# Shaping a helical minibinder against an LPS-assembly lipoprotein

Let's begin with a phenylalanine. It sits on a strand of our target, an LPS-assembly lipoprotein from Rhodobacterales, near a cluster of arginines and glycines, and our 72-residue binder brings two helices up against it. Every structure and outcome here comes from computational prediction, and none has been tested at the bench.

The target: MWLSKRLFLAALVALPACGFTPAYGPGGVAEGLRGIIAVDAPSDEEGYYLVRRLEERLGRANAPQYRLSASLKLGQDGLGITPDQEITRYRVGGELTWVLRRTDDDSVAADGLERNFTAYSAPVFDDTRGSIAGNTVSILTAKRDARERLMVILADQLVARLIATSPAWRQ

The starting binder: DDDDELLGELYLTREMFDAQFEYLENQGNEEELEEFLKEFGFDSREEMDEFWDEFDEVFDDFWDYYYEYFFQ

The predicted pose of the binder on its target:
């Protein structure tokens, strides 16, 4: 099937993500956007990861021309209990609804929805651990890491969307 | 096969690719655009469009399947 061959080629390209330099690097559209957008403060842990990544990419604005607000909806699903009654894989999904407003008149300059997911595996324990706390810590750590990865992914998607649409709204 | 994490990362790549493509298209330099496509293994814009259209269908099917499980 063509999909697995295309996924392999795209995965090779995804490794050098910084190779998109003309739009994202010095002198590109992304640099022209740095320092003009203020990102709304986070209200929870996932929001903190999201805002941190957005501010890394967009910079802090001293006198912002735009204000970015984002509303995050997160969900998780344990991927099926195996016939052995062990959950070994989880999916974490997120929807990010965002609005970019002009600071001078509060008009909507752009808006959108980003969606994505990631997954994580819990370790398979093949003996009686004797401690629920040990297994719980491993699952919580994997879940936290996956949620943080998803926030970085959604932030980077949002930035990509801002870059792609900037000719339309930056006027 | 464990494609879930890869599929999500590829969707991000798809968005970044689109942003770079639009940047180069707006610059008006067709030679740079053709070189960008060849760098990613596309022989033409038509091949690129077909590849991403097929990928978008795969991602949309996956998202629609898991949506109620994510948020229910």
């Amino acid at each position: 099937m063509w999909l697995s061959k295309r996924l392999f080629l795209a995965a090779l390209v995804a490794l050098p993500a910084c190779g998109f330099t003309p739009a994202y690097g010095p002198g590109g559209v992304a640099e022209g956007l740095r320092g003009i957008i203020a990102v709304d403060a986070p209200s929870d842990e996932e929001g903190y990861y999201l805002v941190r990544r957005l501010e890394e990419r967009l910079g802090r604005a001293n006198a912002p021309q735009y204000r970015l607000s984002a509303s995050l909806k997160l969900g998780q699903d344990g991927l099926g209990i195996t016939p052995d009654q062990e959950i070994t894989r989880y999916r974490v999904g997120g929807e990010l609804t965002w609005v970019l407003r002009r600071t001078d008149d509060d008009s909507v300059a752009a808006d959108g929805l980003e969606r994505n997911f990631t997954a994580y595996s819990a370790p398979v324990f093949d003996d009686t651990r004797g401690s629920i706390a040990g297994n719980t810590v491993s699952i919580l750590t994997a879940k936290r890491d996956a949620r943080e990865r998803l926030m970085v992914i959604l932030a980077d998607q949002l930035v990509a969307r801002l870059i792609a649409t900037s000719p339309a709204w930056r006027q | 096969d464990d494609d879930d994490e890869l599929l999500g990362e590829l969707y991000l790549t798809r968005e970044m690719f689109d942003a770079q493509f639009e940047y180069l298209e707006n610059q008006g330099n067709e030679e740079e655009l053709e070189e960008f496509l060849k760098e990613f293994g596309f022989d033409s814009r038509e091949e690129m469009d077909e590849f991403w259209d097929e990928f978008d269908e795969v991602f949309d099917d996956f998202w629609d399947y898991y949506y109620e499980y994510f948020f229910q």

That phenylalanine is target F117. Mutations are always in the binder, and we compare each variant with the reference, the best design so far.

## 1. D4->A and F70->N

D4, in the binder's first helix, forms a salt bridge with target R91. F70, in its third helix, rests on target R91, G93 and F117.

According to the model, this pair weakens binding. A4 lies against target F117, but N70 only grazes target G75, Q76 and D77, and binder F71 loses target G75 and G94. A small polar amide seems a poor substitute for the ring, though either mutation could contribute.

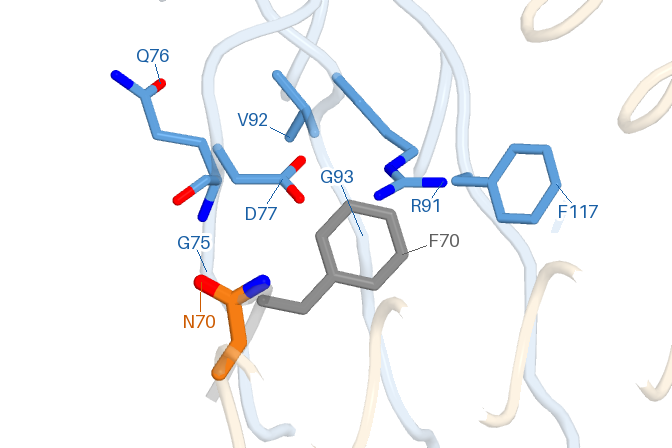
F70->N near target R91, G93 and F117, with the old side chain gray, the new one orange and the target's residues blue. These views use one predicted model apiece and draw its polar contacts as dashes; the text goes by what most predictions agree on, which may be fewer bonds.

## 2. F70->Y and F71->L

Now both neighbouring rings change. F70 covers target R91, G93 and F117, while F71 lies across target K73, L74, G75, G94 and E95.

This variant is predicted to bind far worse, and it yields no reliable placement on the target. Glycines leave a strand's backbone exposed, which suits a flat ring. Leucine may fit that surface poorly, or tyrosine's hydroxyl may lack room.

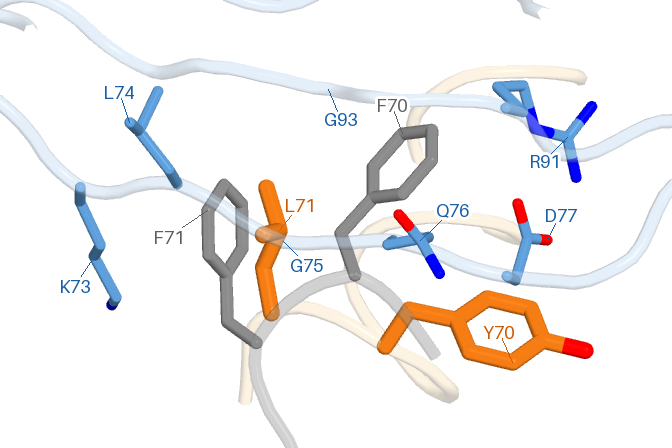
F70->Y and F71->L with target K73 through D77, R91 and G93.

## 3. E47->D and F71->Y

E47, in the third helix, has no lasting target contact. F71 occupies the patch around target G75 and G94.

For predicted binding, the pair is very harmful, leaving no trustworthy complex. I suspect the added hydroxyl, which is costly to bury without a partner, although aspartate also favors helices less than glutamate does.

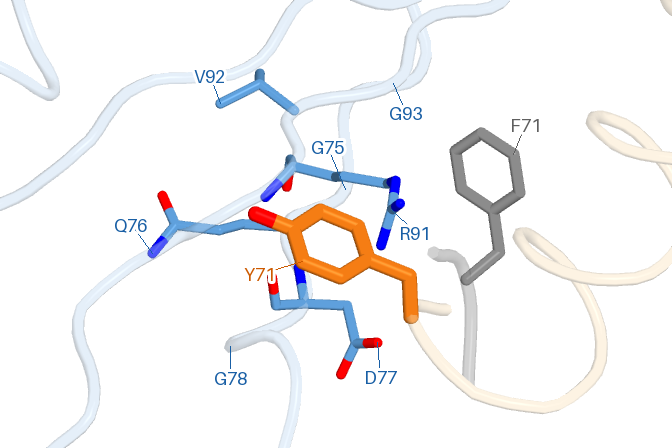
F71->Y, overlaid on the reference pose, near target G75, R91 and G93.

## 4. G8->A and Y23->D

Both positions are in the first helix. G8 makes a backbone hydrogen bond to target N116, and Y23 leans on target P22, A23 and V29.

Predicted affinity falls sharply, and the binder's position becomes uncertain. A methyl group may crowd the close approach at position 8, while aspartate puts a charge where a ring met nonpolar residues. Either could explain it.

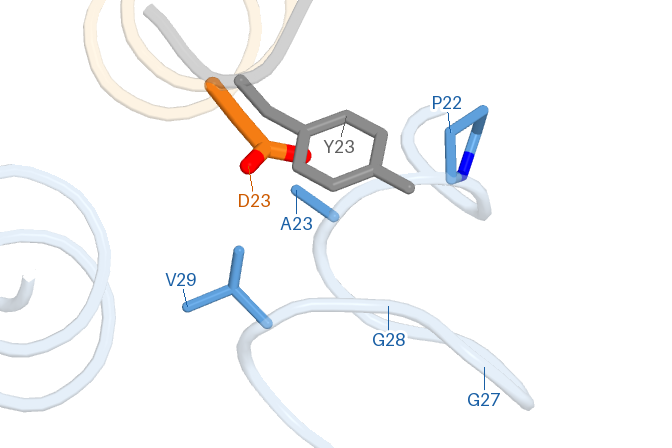
Y23->D, overlaid on the reference pose, beside target P22, A23 and V29.

## 5. D18->E and F71->Y

D18, in the first helix, has no steady partner on the target. F71 sits against target K73 through G75, G94 and E95.

The model has binding dropping steeply, with no dependable pose. F71->Y has now fared badly alongside two different conservative mutations, which points toward the hydroxyl without isolating it.

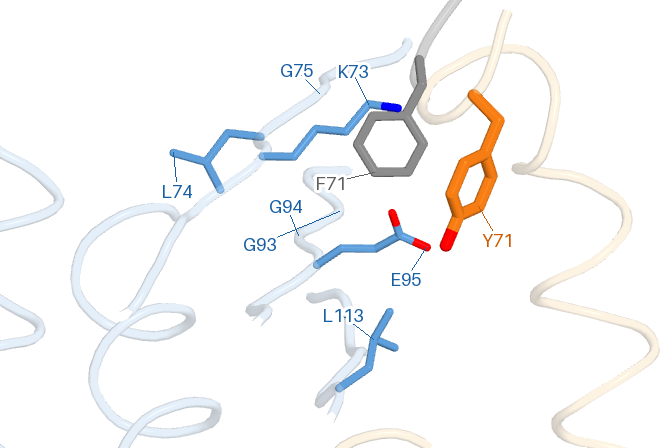
F71->Y, overlaid on the reference pose, near target K73, G75, G94 and E95.

## 6. E5->S and G8->T

Near the start of the first helix, E5 pairs with target R149, and G8 bonds through its backbone to target N116.

This variant is expected to bind much worse, and it cannot be placed with confidence. Serine gives up the charge, and threonine adds branched bulk. As with alanine, position 8 may have no room for a side chain.

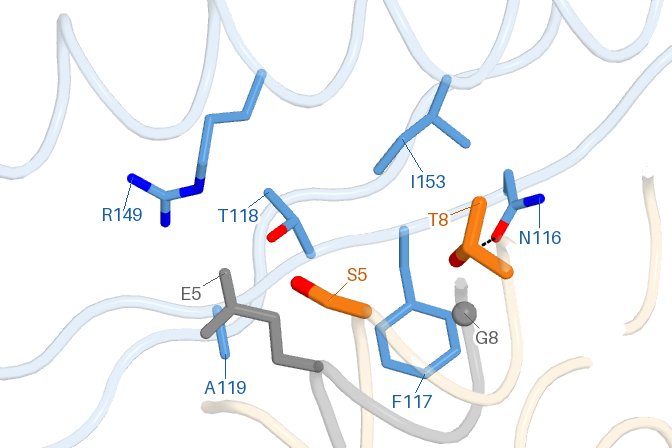
G8->T and E5->S with target N116, F117 and R149.

## 7. L7->I and L10->F

In the same helix, binder L7 touches target F117, while L10 has no persistent target contact.

The predicted effect is severely damaging, and no convincing pose emerges. Isoleucine branches closer to the backbone and phenylalanine takes more space, so packing may suffer, but the contacts don't settle the cause.

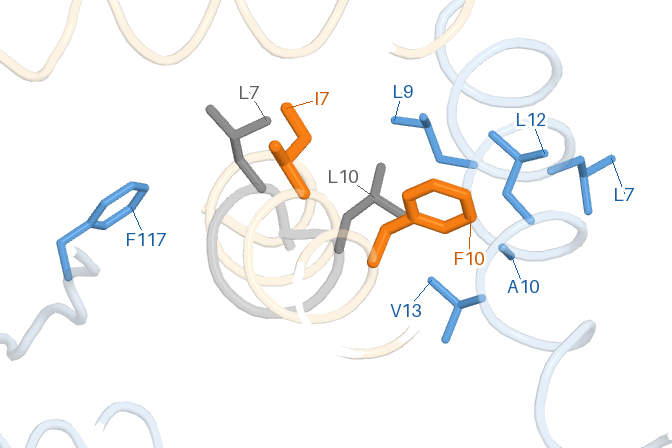
L10->F and L7->I with target L7, A10, V13 and F117.

## 8. D4->A and Y11->N

We return to D4 and its salt bridge with target R91. Two turns along, Y11 rests on target N116 and Q157.

Computed affinity goes up, and this becomes the reference. A4 nestles against target R91 and F117. N11 keeps touching target N116 and hydrogen-bonds to the backbone of target R115, so a compact amide may suit this strand. D4->A also appeared in the first variant, which was predicted to be weaker, so it does not guarantee a gain.

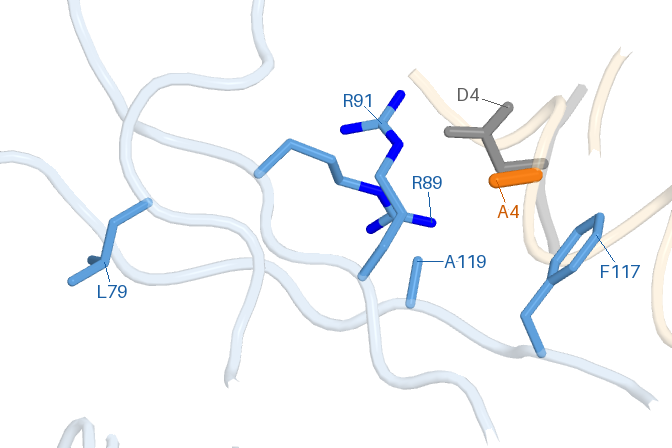
D4->A beside target R89, R91 and F117.

## 9. Q20->L and F59->D

Q20, in the first helix, touches target F20 and P22 and hydrogen-bonds to the backbone of target A23. F59, in the third, lies on target R115 and F117.

By the model's account, binding decreases greatly, with no credible pose. Aspartate could in principle pair with the arginine, but it cannot replace a ring's nonpolar surface. Leucine may contribute too.

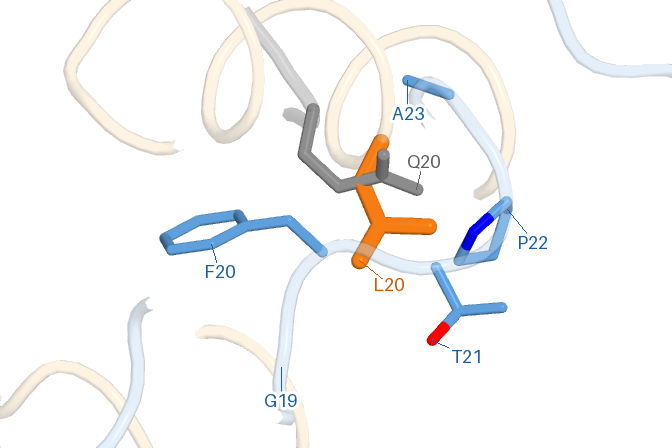
Q20->L, overlaid on the reference pose, near target F20, P22 and A23.

## 10. F51->W and F70->V

In the current reference, third-helix F51 touches target L9. F70 covers target R91, V92, G93 and F117 and shares a backbone hydrogen bond with target Q76.

The variant is predicted to bind worse. W51 meets target S4 instead, and V70 lies on target G75 and D77. Binder Y66 gains hydrogen bonds to the target backbone, while E5 loses target R149. Valine, like asparagine, seems unable to reach the surface F70 covers, though W51 may share the blame.

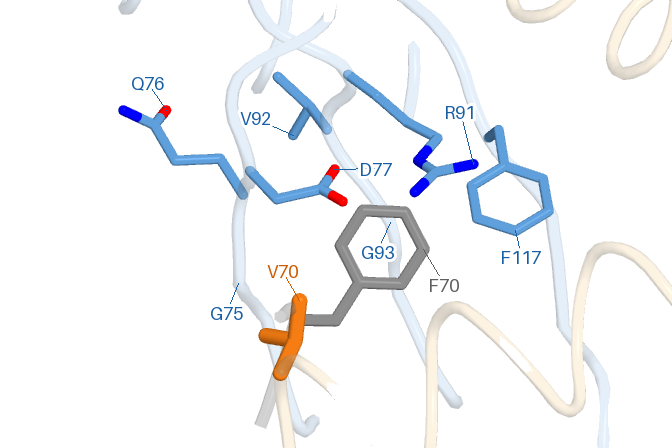
F70->V among target G75, D77, R91 and F117.

## 11. E5->D and F17->Y

E5 now bridges to both R89 and R149 of the target. Further along the first helix, F17 rests on target F20.

For modelled binding, these mutations are highly detrimental. D5 keeps target R89 and bonds to the backbone of target A119, but loses R149, perhaps for lack of reach. Y17 holds no steady contact, and binder Q20 and Y23 also lose packing, suggesting that this end of the helix loosens.

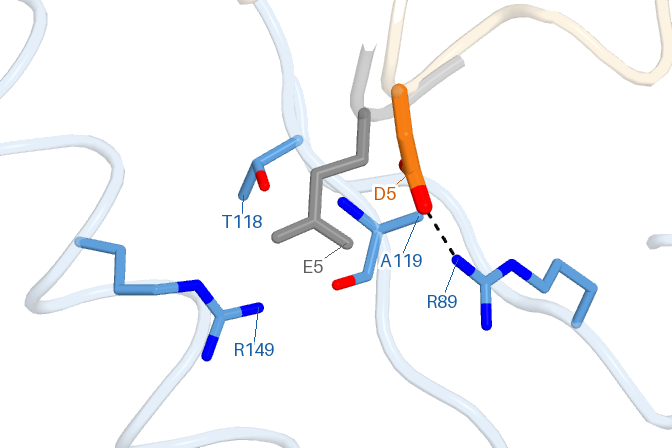
E5->D with target R89, A119 and R149.

## 12. E15->Y and W63->P

First-helix E15 touches target Q157 and pairs with target R161, though it sits near the like charge of target E114. Third-helix W63 spans target E95 and R115 through F117.

Expected affinity plunges, and the complex is left unresolved. Proline removes a broad ring and tends to break helices, making it the likelier culprit, but a salt bridge goes too.

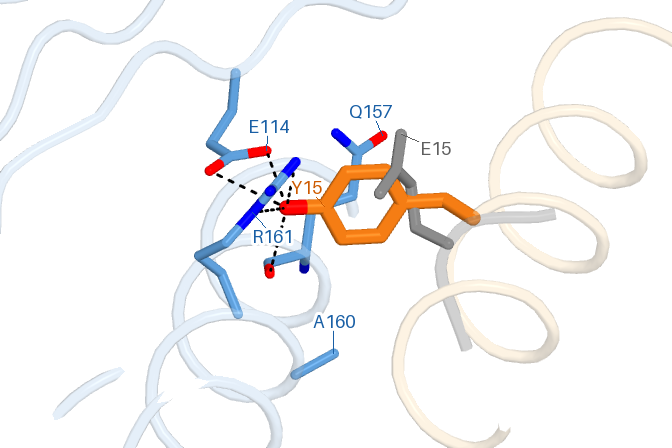
E15->Y near target E114, Q157 and R161.

## 13. N11->F and F59->W

N11 contacts target N116 and the backbone of target R115. F59 lies against target R115 and F117.

The model predicts much weaker binding. F11 touches target Q157 and cannot make the amide's hydrogen bond. W59 shifts onto target N116 and F117, and binder D60 loses its salt bridge with target R115. The added bulk may disturb the fit around that arginine.

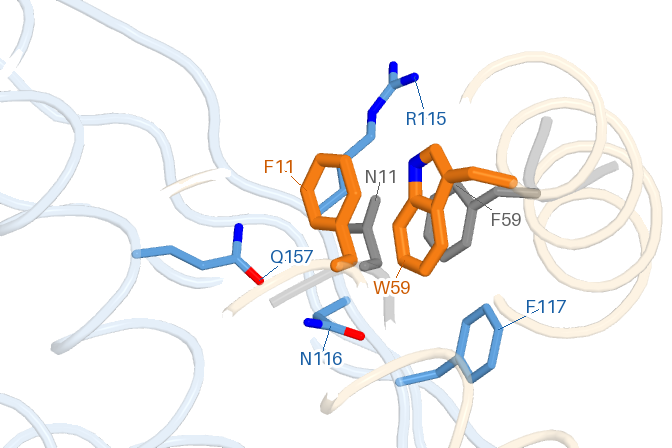
F59->W and N11->F with target R115, N116, F117 and Q157.

## 14. Q20->A and Y69->K

Q20 meets target F20, P22 and the backbone of A23. Y69, late in the third helix, only brushes target Q76.

This variant is predicted to bind better, and we carry it forward as the reference. A20 just skims target A23, so glutamine's hydrogen bond appears dispensable. K69 lies against target D77, as does binder Y66, and F70 adds target G75. A positive charge near that aspartate plausibly helps, although no salt bridge appears and the two mutations are not separated.

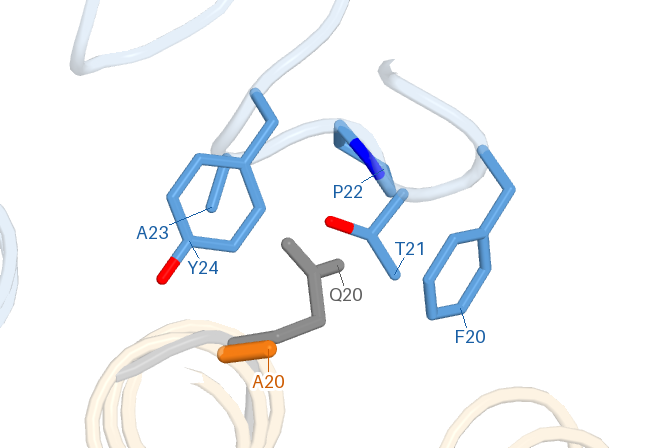
Q20->A beside target F20, P22 and A23.

## 15. T13->I and M16->Q

Both are first-helix positions. T13 has no stable target contact, and M16 only grazes target Y24 and A160.

For predicted binding, the pair is beneficial, giving us a new reference. I13 settles against target A11 and L15, and F40, in the binder's second helix, gains target A14. Q16 lightly touches target F20, D156 and A160. Added nonpolar packing is the natural explanation, though glutamine may also help.

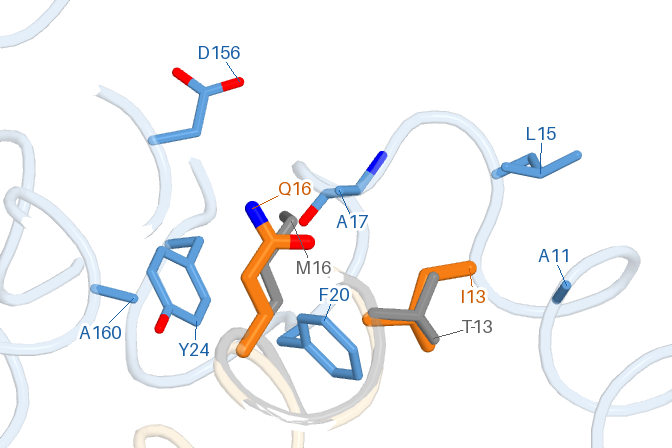
M16->Q and T13->I with target A11, L15, F20, D156 and A160.

## 16. N11->V and F55->W

N11 rests on target N116. F55, in the third helix, sits against target W2, L3 and L7.

Computed affinity drops a long way, and no pose can be trusted. Valine removes the polar amide, and tryptophan may overfill F55's site. We cannot tell which matters more.

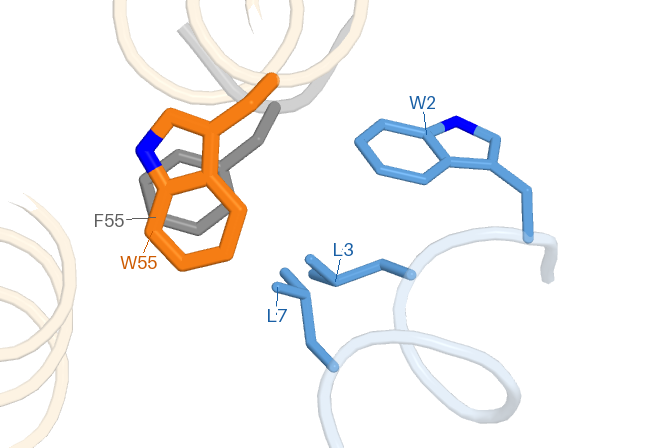
F55->W, overlaid on the reference pose, with target W2, L3 and L7.

## What this target wants

The best design is variant 15, carrying D4->A, Y11->N, T13->I, M16->Q, Q20->A and Y69->K. It is predicted to bind far better than the start, with a confidently modelled interface.

Its sequence: DDDAELLGELNLIREQFDAAFEYLENQGNEEELEEFLKEFGFDSREEMDEFWDEFDEVFDDFWDYYYEKFFQ

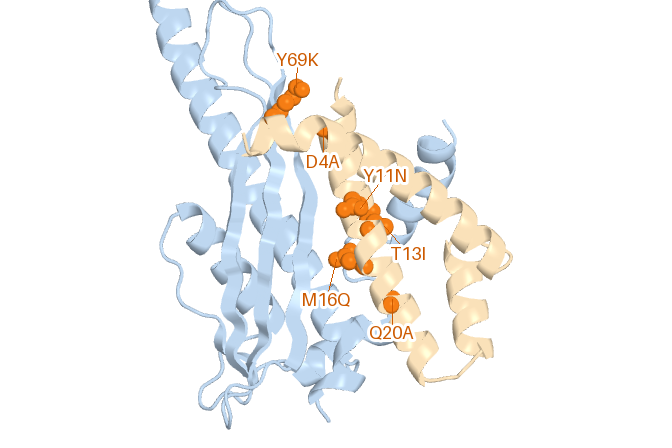
The final complex, with the target pale blue, the binder pale orange and side chains differing from the start as orange spheres.

Because mutations came in pairs, these lessons are inferences. The predictions favor a nonpolar cluster around target F117, made of binder A4, L7, F59, F62, W63 and F70, with F71 lying over the neighbouring glycines. Against target N116, they favor glycine at binder position 8 and asparagine at 11.

Toward the target's N-terminal end, the favored design uses binder I13, F51 and F55 for nonpolar packing, and Y23 covers target A23 and V29. Binder E5, E15 and D60 supply acids for the target's arginines, while K69 sits by target D77 and a small alanine suffices at position 20.

The predictions argue against swapping phenylalanine at binder positions 59, 70 or 71, even for another ring, and against adding a side chain at 8, shortening E5, or putting proline in the third helix.